Engineer: What surface does this minibinder cover on its target, an antitoxin Xre-like helix-turn-helix domain-containing protein from Gammaproteobacteria?

Target: MSANFEQLLQPHSTEPGSLLPVIFNIFSLWRLTGQQQMTLLGLSNEKTLYNWKNQPEKAKLTRDCLERASYILGIHRALQILFPDEAQSDQWVHVVNDNPLFDGSAPVDKMLGGLVVDLAVVREHLDSQLS

Starting binder: LKEFLKKYIKEARAGEIGPLDLAEDILSIVAATDDVEAIRELLDIIYSIADEELSREEKEEFKRKFSEVDKNDVKKQKKVIREFLHKVVKKMRQ

Co-folded model of the target and the binder:
């Protein structure tokens, strides 16, 4: 886990929207639909997602959304370390995984559970494999 | 440069980021950003920090490979940088 990178996402330390372009690039690498992106960020309004993509500097993120963004960055960072192969790294969330955490499904299905803890447990699982 | 990357680059240049964390952070940033000039500034910083982990020949090999990539082929540039950074990370974690 990158303490410095993720610390920039903590409440009160983050300028609005400064990390959103990075988050949206990660969503593109994972080939997520707009609805899936909203679920991961805890957004209910499609227009909010659209506005954040077009004018990220004007976005105001709730504490909930900042926590979700931090877990998303941590998941992506761990995958980049674990998988030198770019395709394998980007596909990991879609490959059915036999670890009991994923209950016979792909990791992305767990991440899409809708709760912050759904992201947190996936991040913790990946971090445990870094060493 | 995006304001996030400017802040990160500033902290990296000030030596506030340990070399393993730096290599791993840059690996993630390279995969997740379109700002090639910022990425190159980060990579320049990591050269000086990774000097004890890689031989001069390995660093020159990377520079040669990177210089041969079409400057308009951002995808290939990222791939070459990732291969280099994975080599650095692998040595540091051993």
């Amino acid at each position: 886990m990158s303490a410095n990178f993720e610390q920039l996402l903590q409440p009160h330390s983050t300028e609005p929207g400064s990390l959103l372009p990075v988050i949206f690039n990660i969503f593109s690498l994972w080939r997520l639909t707009g609805q899936q992106q909203m679920t991961l960020l805890g957004l209910s309004n499609e227009k909010t997602l659209y506005n954040w993509k077009n004018q990220p500097e004007k976005a105001k993120l709730t504490r909930d959304c900042l926590e979700r963004a931090s877990y998303i960055l941590g998941i992506h960072r761990a995958l980049q370390i674990l998988f030198p192969d770019e395709a394998q790294s980007d596909q990991w969330v879609h490959v059915v995984n036999d670890n009991p955490l994923f209950d016979g499904s792909a990791p992305v299905d767990k991440m899409l559970g809708g709760l912050v803890v759904d992201l947190a447990v996936v991040r913790e699982h990946l971090d445990s494999q870094l060493s | 440069l995006k304001e996030f990357l400017k802040k990160y680059i500033k902290e990296a240049r000030a030596g506030e980021i340990g070399p393993l964390d730096l290599a791993e952070d840059i690996l993630s940033i390279v995969a997740a950003t379109d700002d090639v000039e910022a990425i190159r500034e980060l990579l320049d910083i990591i050269y000086s920090i990774a000097d004890e982990e890689l031989s001069r020949e390995e660093k020159e090999e990377f520079k040669r490979k990177f210089s041969e990539v079409d400057k308009n082929d951002v995808k290939k540039q990222k791939k070459v940088i990732r291969e280099f950074l994975h080599k650095v990370v692998k040595k540091m974690r051993q």

Analyst: A mostly helical one. The binder's first helix meets the target's hydrophobic Phe5, Leu8 and Leu19, its second lies across target His76, Arg77, Gln80 and Ile81, and its fifth reaches the loop beyond. All structures and outcomes here are computed, with each effect judged by a prediction model's interface score and nothing measured in a lab.

Engineer: The first round gives the binder methionine in place of Phe4. What happens?

Analyst: The score is about level. This first-helix position keeps target Leu8 and Leu19 and trades Phe5 for Glu15 and Ser18, perhaps an even exchange. The starting design remains the current lead.

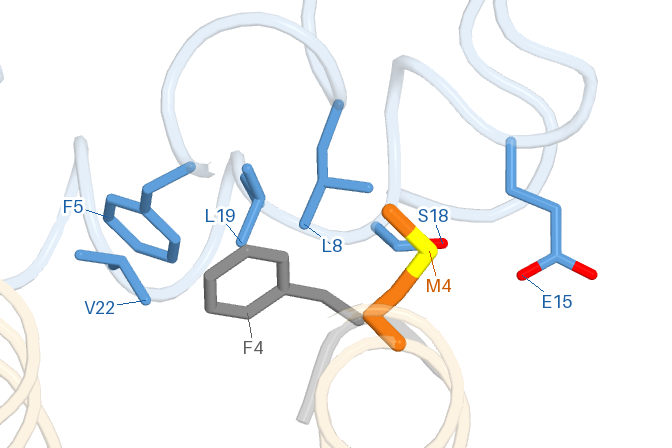
Methionine (orange) in place of binder Phe4 (gray), with target residues including Phe5, Leu8 and Leu19 in blue. Only one of the repeated predictions is pictured each time, with dashes for its possible hydrogen bonds; some don't hold up in repeat predictions, and the text doesn't count them.

Engineer: What about leucine in place of Asp25 and asparagine in place of Ala31?

Analyst: Far inferior by the score, with no reliable placement on the target. In the current lead's second helix, Asp25 forms a salt bridge with target Arg77 and Ala31 rests against target Gln80. Leucine cannot supply that charge, but either mutation could be responsible.

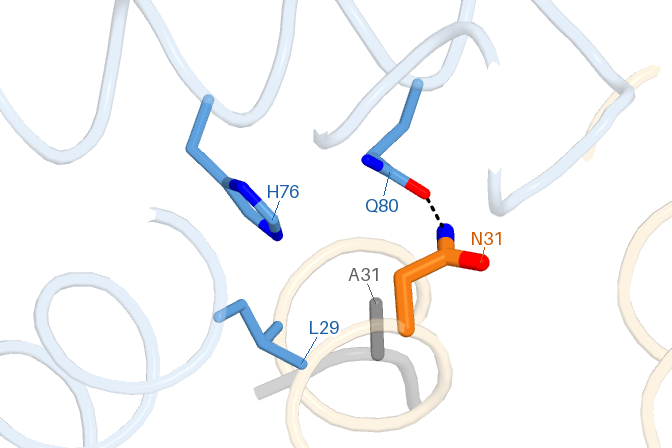
Asparagine in place of binder Ala31, with target Leu29, His76 and Gln80.

Engineer: Phenylalanine in place of Glu24, with tyrosine in place of Arg82?

Analyst: That pair is also far inferior, and its position is uncertain. Binder Glu24 ordinarily pairs with target Arg77, while Arg82, on the fifth helix, hydrogen-bonds to target Gln80 and the backbone of Phe83 and Pro84. Aromatic rings probably substitute poorly, though their effects cannot be separated.

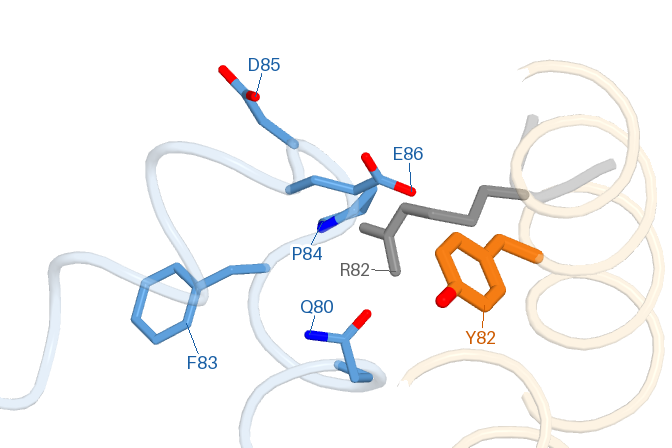
Tyrosine in place of binder Arg82, with target Gln80, Phe83, Pro84 and Glu86.

Engineer: Histidine in place of Phe4, and leucine in place of Arg93?

Analyst: The score rates it far inferior, and no convincing complex emerges. Histidine is more polar than the ring covering the target's hydrophobic patch, and leucine's side chain cannot reproduce Arg93's hydrogen bond to the backbone of target Leu130. Either might matter.

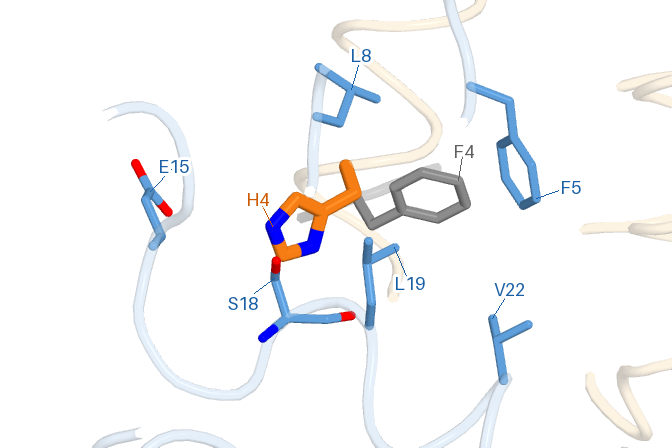
Histidine in place of binder Phe4, overlaid on the earlier pose, with target Phe5, Leu8 and Leu19.

Engineer: How about asparagine in place of Thr33 and tyrosine in place of His86?

Analyst: Inferior by the score. Binder loop position 33 only grazes target Asn25 either way. Tyrosine keeps target Pro84 but loses histidine's contact with Ile81 and hydrogen bond to the Gln80 backbone. New contacts from binder Lys90 and Arg93 to target Ile81 apparently do not compensate.

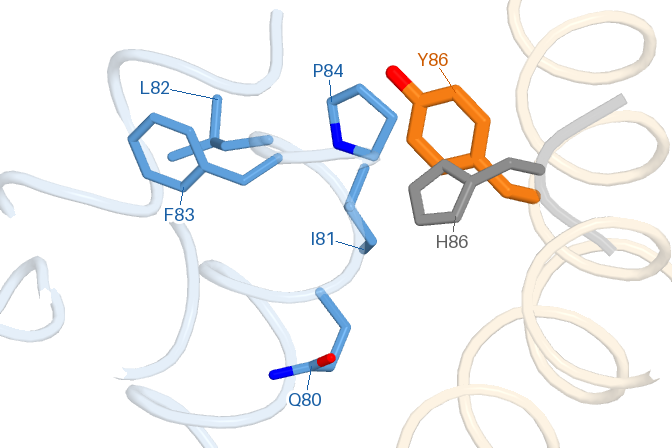
Tyrosine in place of binder His86, with target Gln80, Ile81 and Pro84.

Engineer: And tyrosine in place of His86 with phenylalanine in place of Arg93?

Analyst: Far inferior, without a dependable pose. Both original side chains hydrogen-bond to the target's backbone, so replacing them together may unmoor the fifth helix.

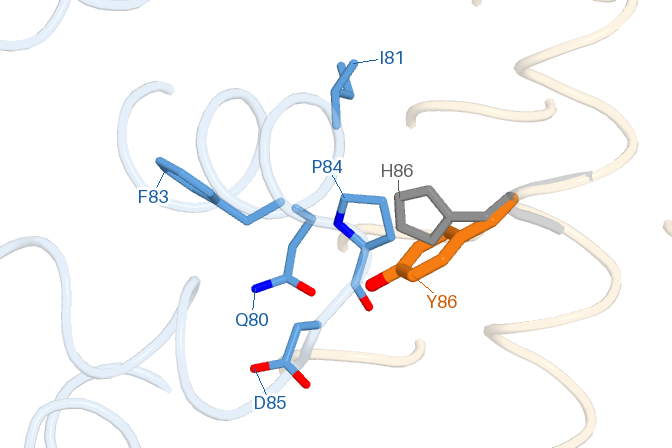
Tyrosine in place of binder His86, overlaid on the earlier pose, with target Gln80, Ile81 and Pro84.

Engineer: What does arginine in place of Leu27 do?

Analyst: Alone, it makes the design far inferior by the score. This second-helix leucine lies against target Gln80, and with arginine the binder has no clear placement. A long, charged side chain may fit badly there, especially with target Arg77 nearby.

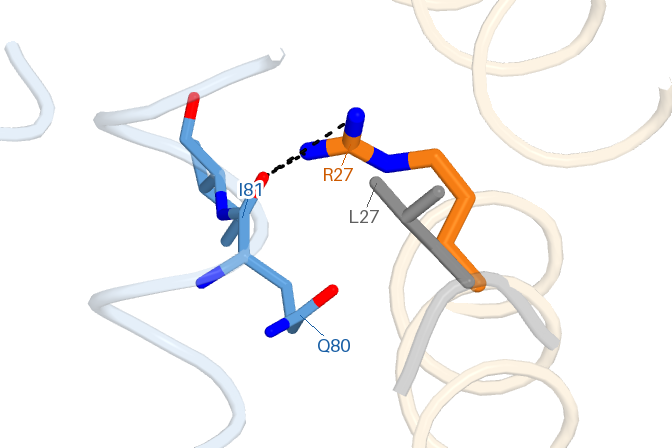
Arginine in place of binder Leu27, with target Gln80 and Ile81.

Engineer: Isoleucine in place of Glu24?

Analyst: It comes out far inferior. Isoleucine still touches target Arg77 and Ile81, but the salt bridge is gone, suggesting that packing cannot replace the charge.

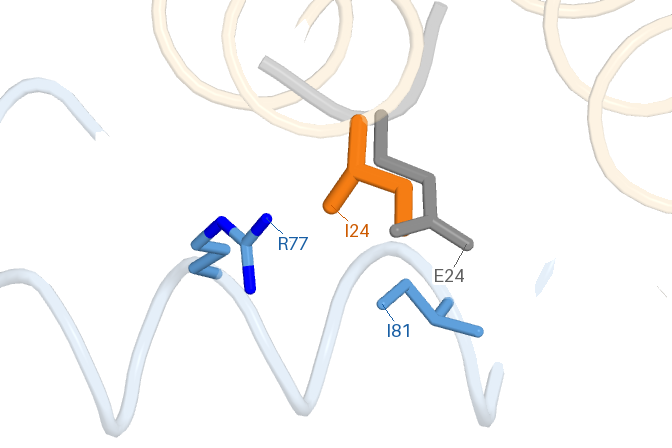
Isoleucine in place of binder Glu24, with target Arg77 and Ile81.

Engineer: Histidine in place of Ser28?

Analyst: Roughly a tie, so serine stays. Histidine keeps the second helix's hydrogen bond to target His76 and adds packing against His76 and Leu73, while binder Asp21 loses its salt bridge to target Arg77. Gain and loss may cancel.

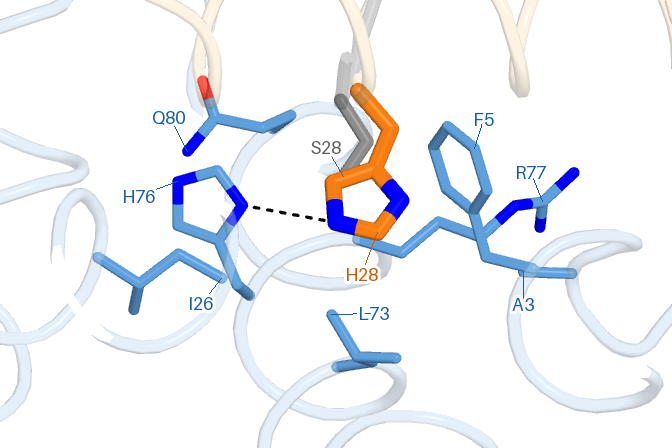
Histidine in place of binder Ser28, with target Leu73, His76 and Arg77.

Engineer: Proline in place of Asp25, plus tryptophan in place of Arg93?

Analyst: By the score, far inferior, and the pose is unresolved. The side chains that engage target Arg77 and Leu130 from these positions are gone, and proline may also distort the second helix.

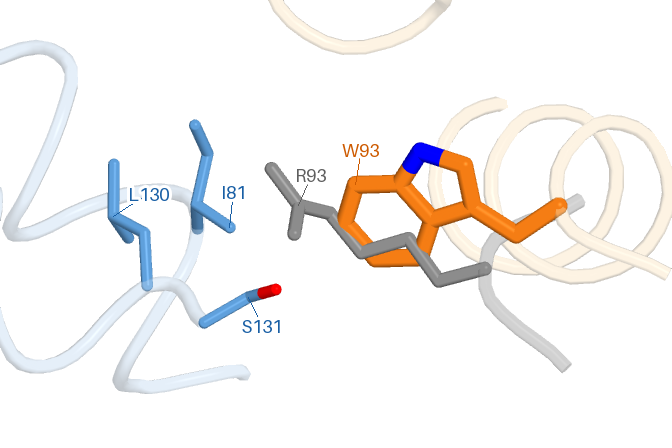
Tryptophan in place of binder Arg93, overlaid on the earlier pose, with target Ile81, Leu130 and Ser131.

Engineer: Lysine in place of Glu24?

Analyst: That is far inferior too. Lysine retains contact with target Ile81 but cannot pair with the positive Arg77. As with isoleucine, the missing acid is the likely cause.

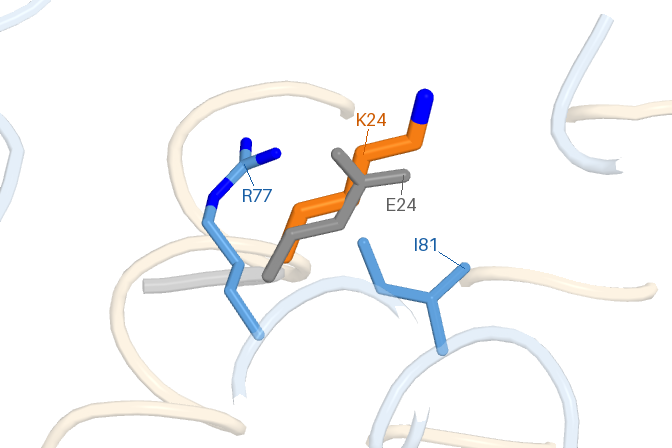
Lysine in place of binder Glu24, with target Arg77 and Ile81.

Engineer: What about methionine in place of both Leu1 and Glu11?

Analyst: This is superior by the score and becomes the current lead. At the binder's tip, Leu1 has no stable contact, whereas Met1 reaches target Val22. Met11, in the first helix, brushes target Asn4 and Gln7 as well as Leu8, while binder Ala32 loses target Ile26. Extra hydrophobic coverage may help, but neither methionine can be credited alone.

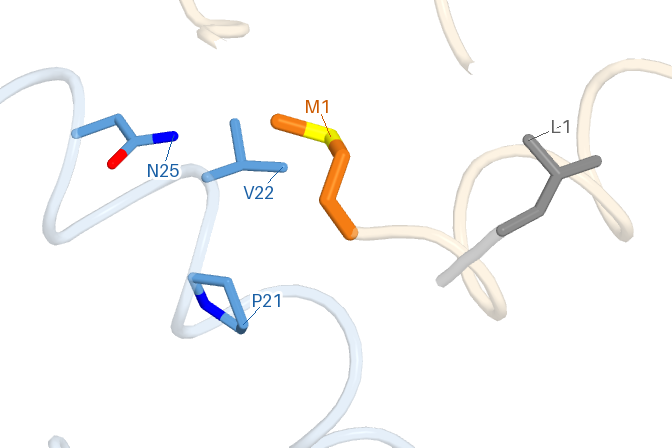
Methionine in place of binder Leu1, with target Pro21, Val22 and Asn25.

Engineer: On that background, asparagine in place of Glu3 and valine in place of Asp25?

Analyst: The result is inferior. Asparagine removes a first-helix negative charge near target Glu15, which ought to help. Valine keeps contact with target Phe5 but gives up the Arg77 salt bridge, possibly the larger effect.

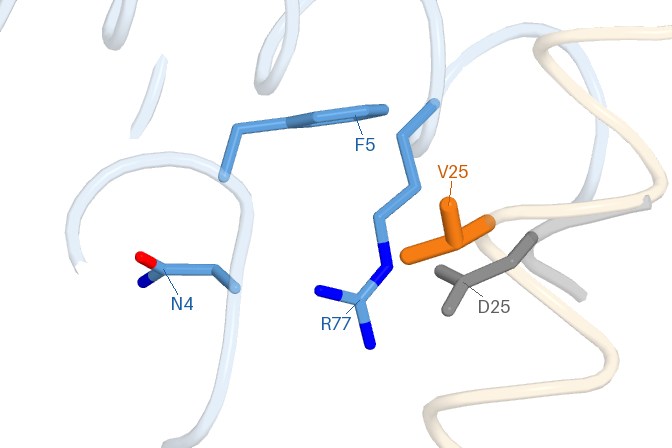
Valine in place of binder Asp25, with target Asn4, Phe5 and Arg77.

Engineer: Leucine in place of the binder's Ile26?

Analyst: Superior by the score, so it joins both methionines in the current lead. Neither residue steadily touches the target, so contacts do not explain this. Leucine's greater preference for helices might stabilize the second helix.

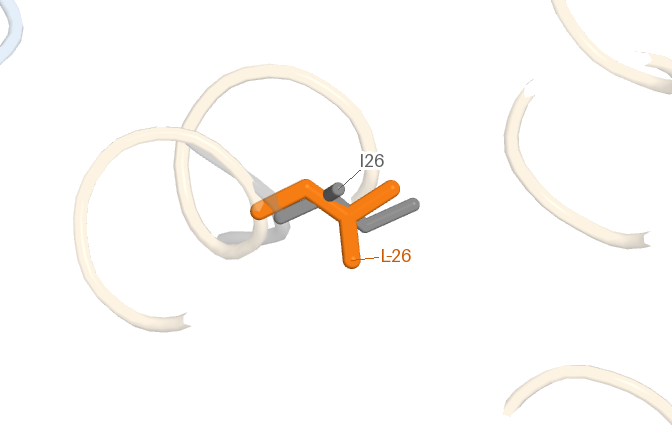
Leucine in place of binder Ile26, with no target residue near enough to show.

Engineer: Leucine in place of Tyr8, with methionine in place of Arg93?

Analyst: Far inferior to the current lead. In the first helix, position 8 loses target Phe5, and binder Phe4 loses target Ser18 and Val22. Met93 merely skims target Leu130, without the hydrogen bond. Either region could account for the drop.

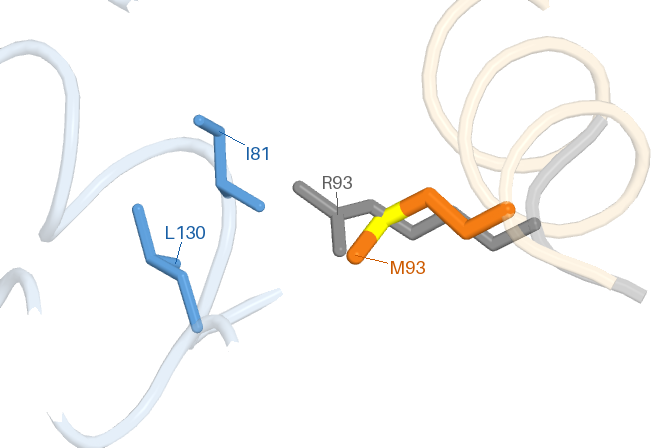
Methionine in place of binder Arg93, with target Ile81 and Leu130.

Engineer: Aspartate in place of Glu58?

Analyst: The score is essentially unchanged, and glutamate stays. That fits a conservative swap at a fourth-helix position with no lasting target contact.

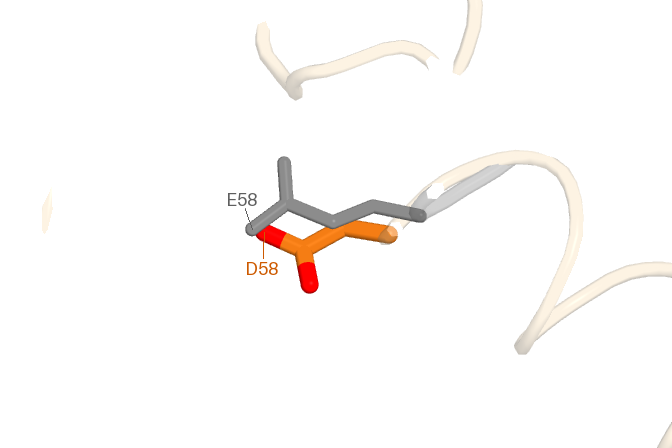
Aspartate in place of binder Glu58, with no target residue near enough to show.

Engineer: Tyrosine in place of Lys7 and methionine in place of Asp25?

Analyst: Together they score as far inferior. Tyrosine keeps the first helix against target Leu8 and adds Glu15, and methionine touches target Phe5 and Leu8. But position 25's salt bridge and binder Arg93's hydrogen bond both vanish, and the added packing seems a poor trade.

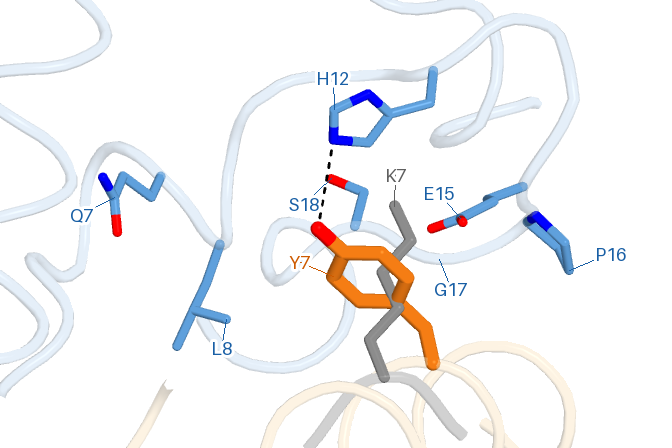
Tyrosine in place of binder Lys7, with target Leu8 and Glu15.

Engineer: Glycine in place of Lys78 and threonine in place of Arg82?

Analyst: This round is inferior by the score. Neither new residue holds a target contact. Lys78 only grazes target Glu86, so losing Arg82's hydrogen bonds is the likelier cause, though glycine could also loosen the fifth helix.

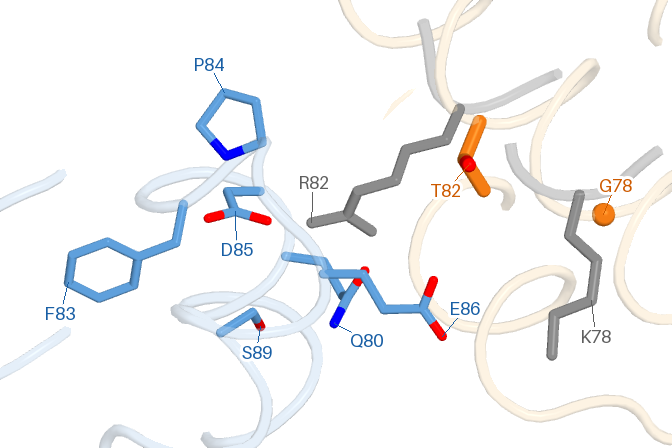
Threonine in place of binder Arg82 and glycine in place of Lys78, with target Gln80, Phe83, Pro84 and Glu86.

Engineer: Which design is best overall?

Analyst: The one with methionine in place of Leu1 and Glu11, and leucine in place of Ile26. It is far superior to the start by the score, with a confidently predicted interface.

Final binder: MKEFLKKYIKMARAGEIGPLDLAEDLLSIVAATDDVEAIRELLDIIYSIADEELSREEKEEFKRKFSEVDKNDVKKQKKVIREFLHKVVKKMRQ

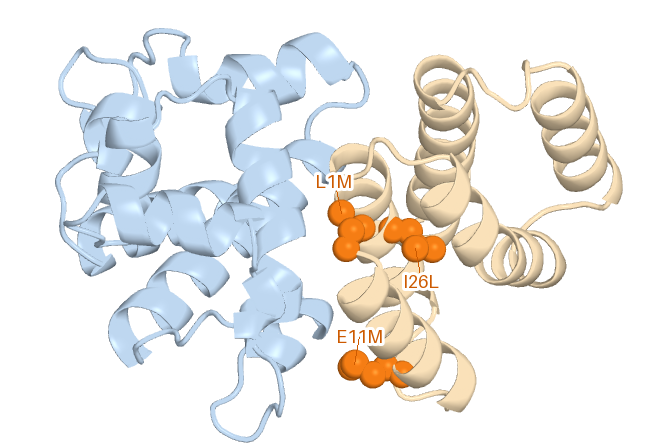
The final complex, with the target pale blue, the binder pale orange, and binder Met1, Met11 and Leu26 as orange spheres.

Engineer: So what does this target want from a binder?

Analyst: The predictions favor hydrophobic coverage of target Phe5, Leu8, Leu19 and Val22, here from binder Met1, Phe4, Tyr8, Met11 and Ile29, with methionine tolerated at position 4. Around target Arg77 they favor acids: binder Asp21, Asp25 and, most clearly, Glu24. Alongside, binder Leu27 supplies nonpolar packing against target Gln80 and Ile81, serine or histidine at 28 bonds to target His76, and leucine is preferred at the noncontacting position 26.

They also appear to favor hydrogen bonds to the target's backbone from binder Arg82, His86 and Arg93, although that evidence, like Asp25's, comes only from paired mutations. For predicted binding, avoid removing or reversing Glu24's charge, putting arginine at position 27, or giving up those hydrogen bonds for hydrophobic bulk.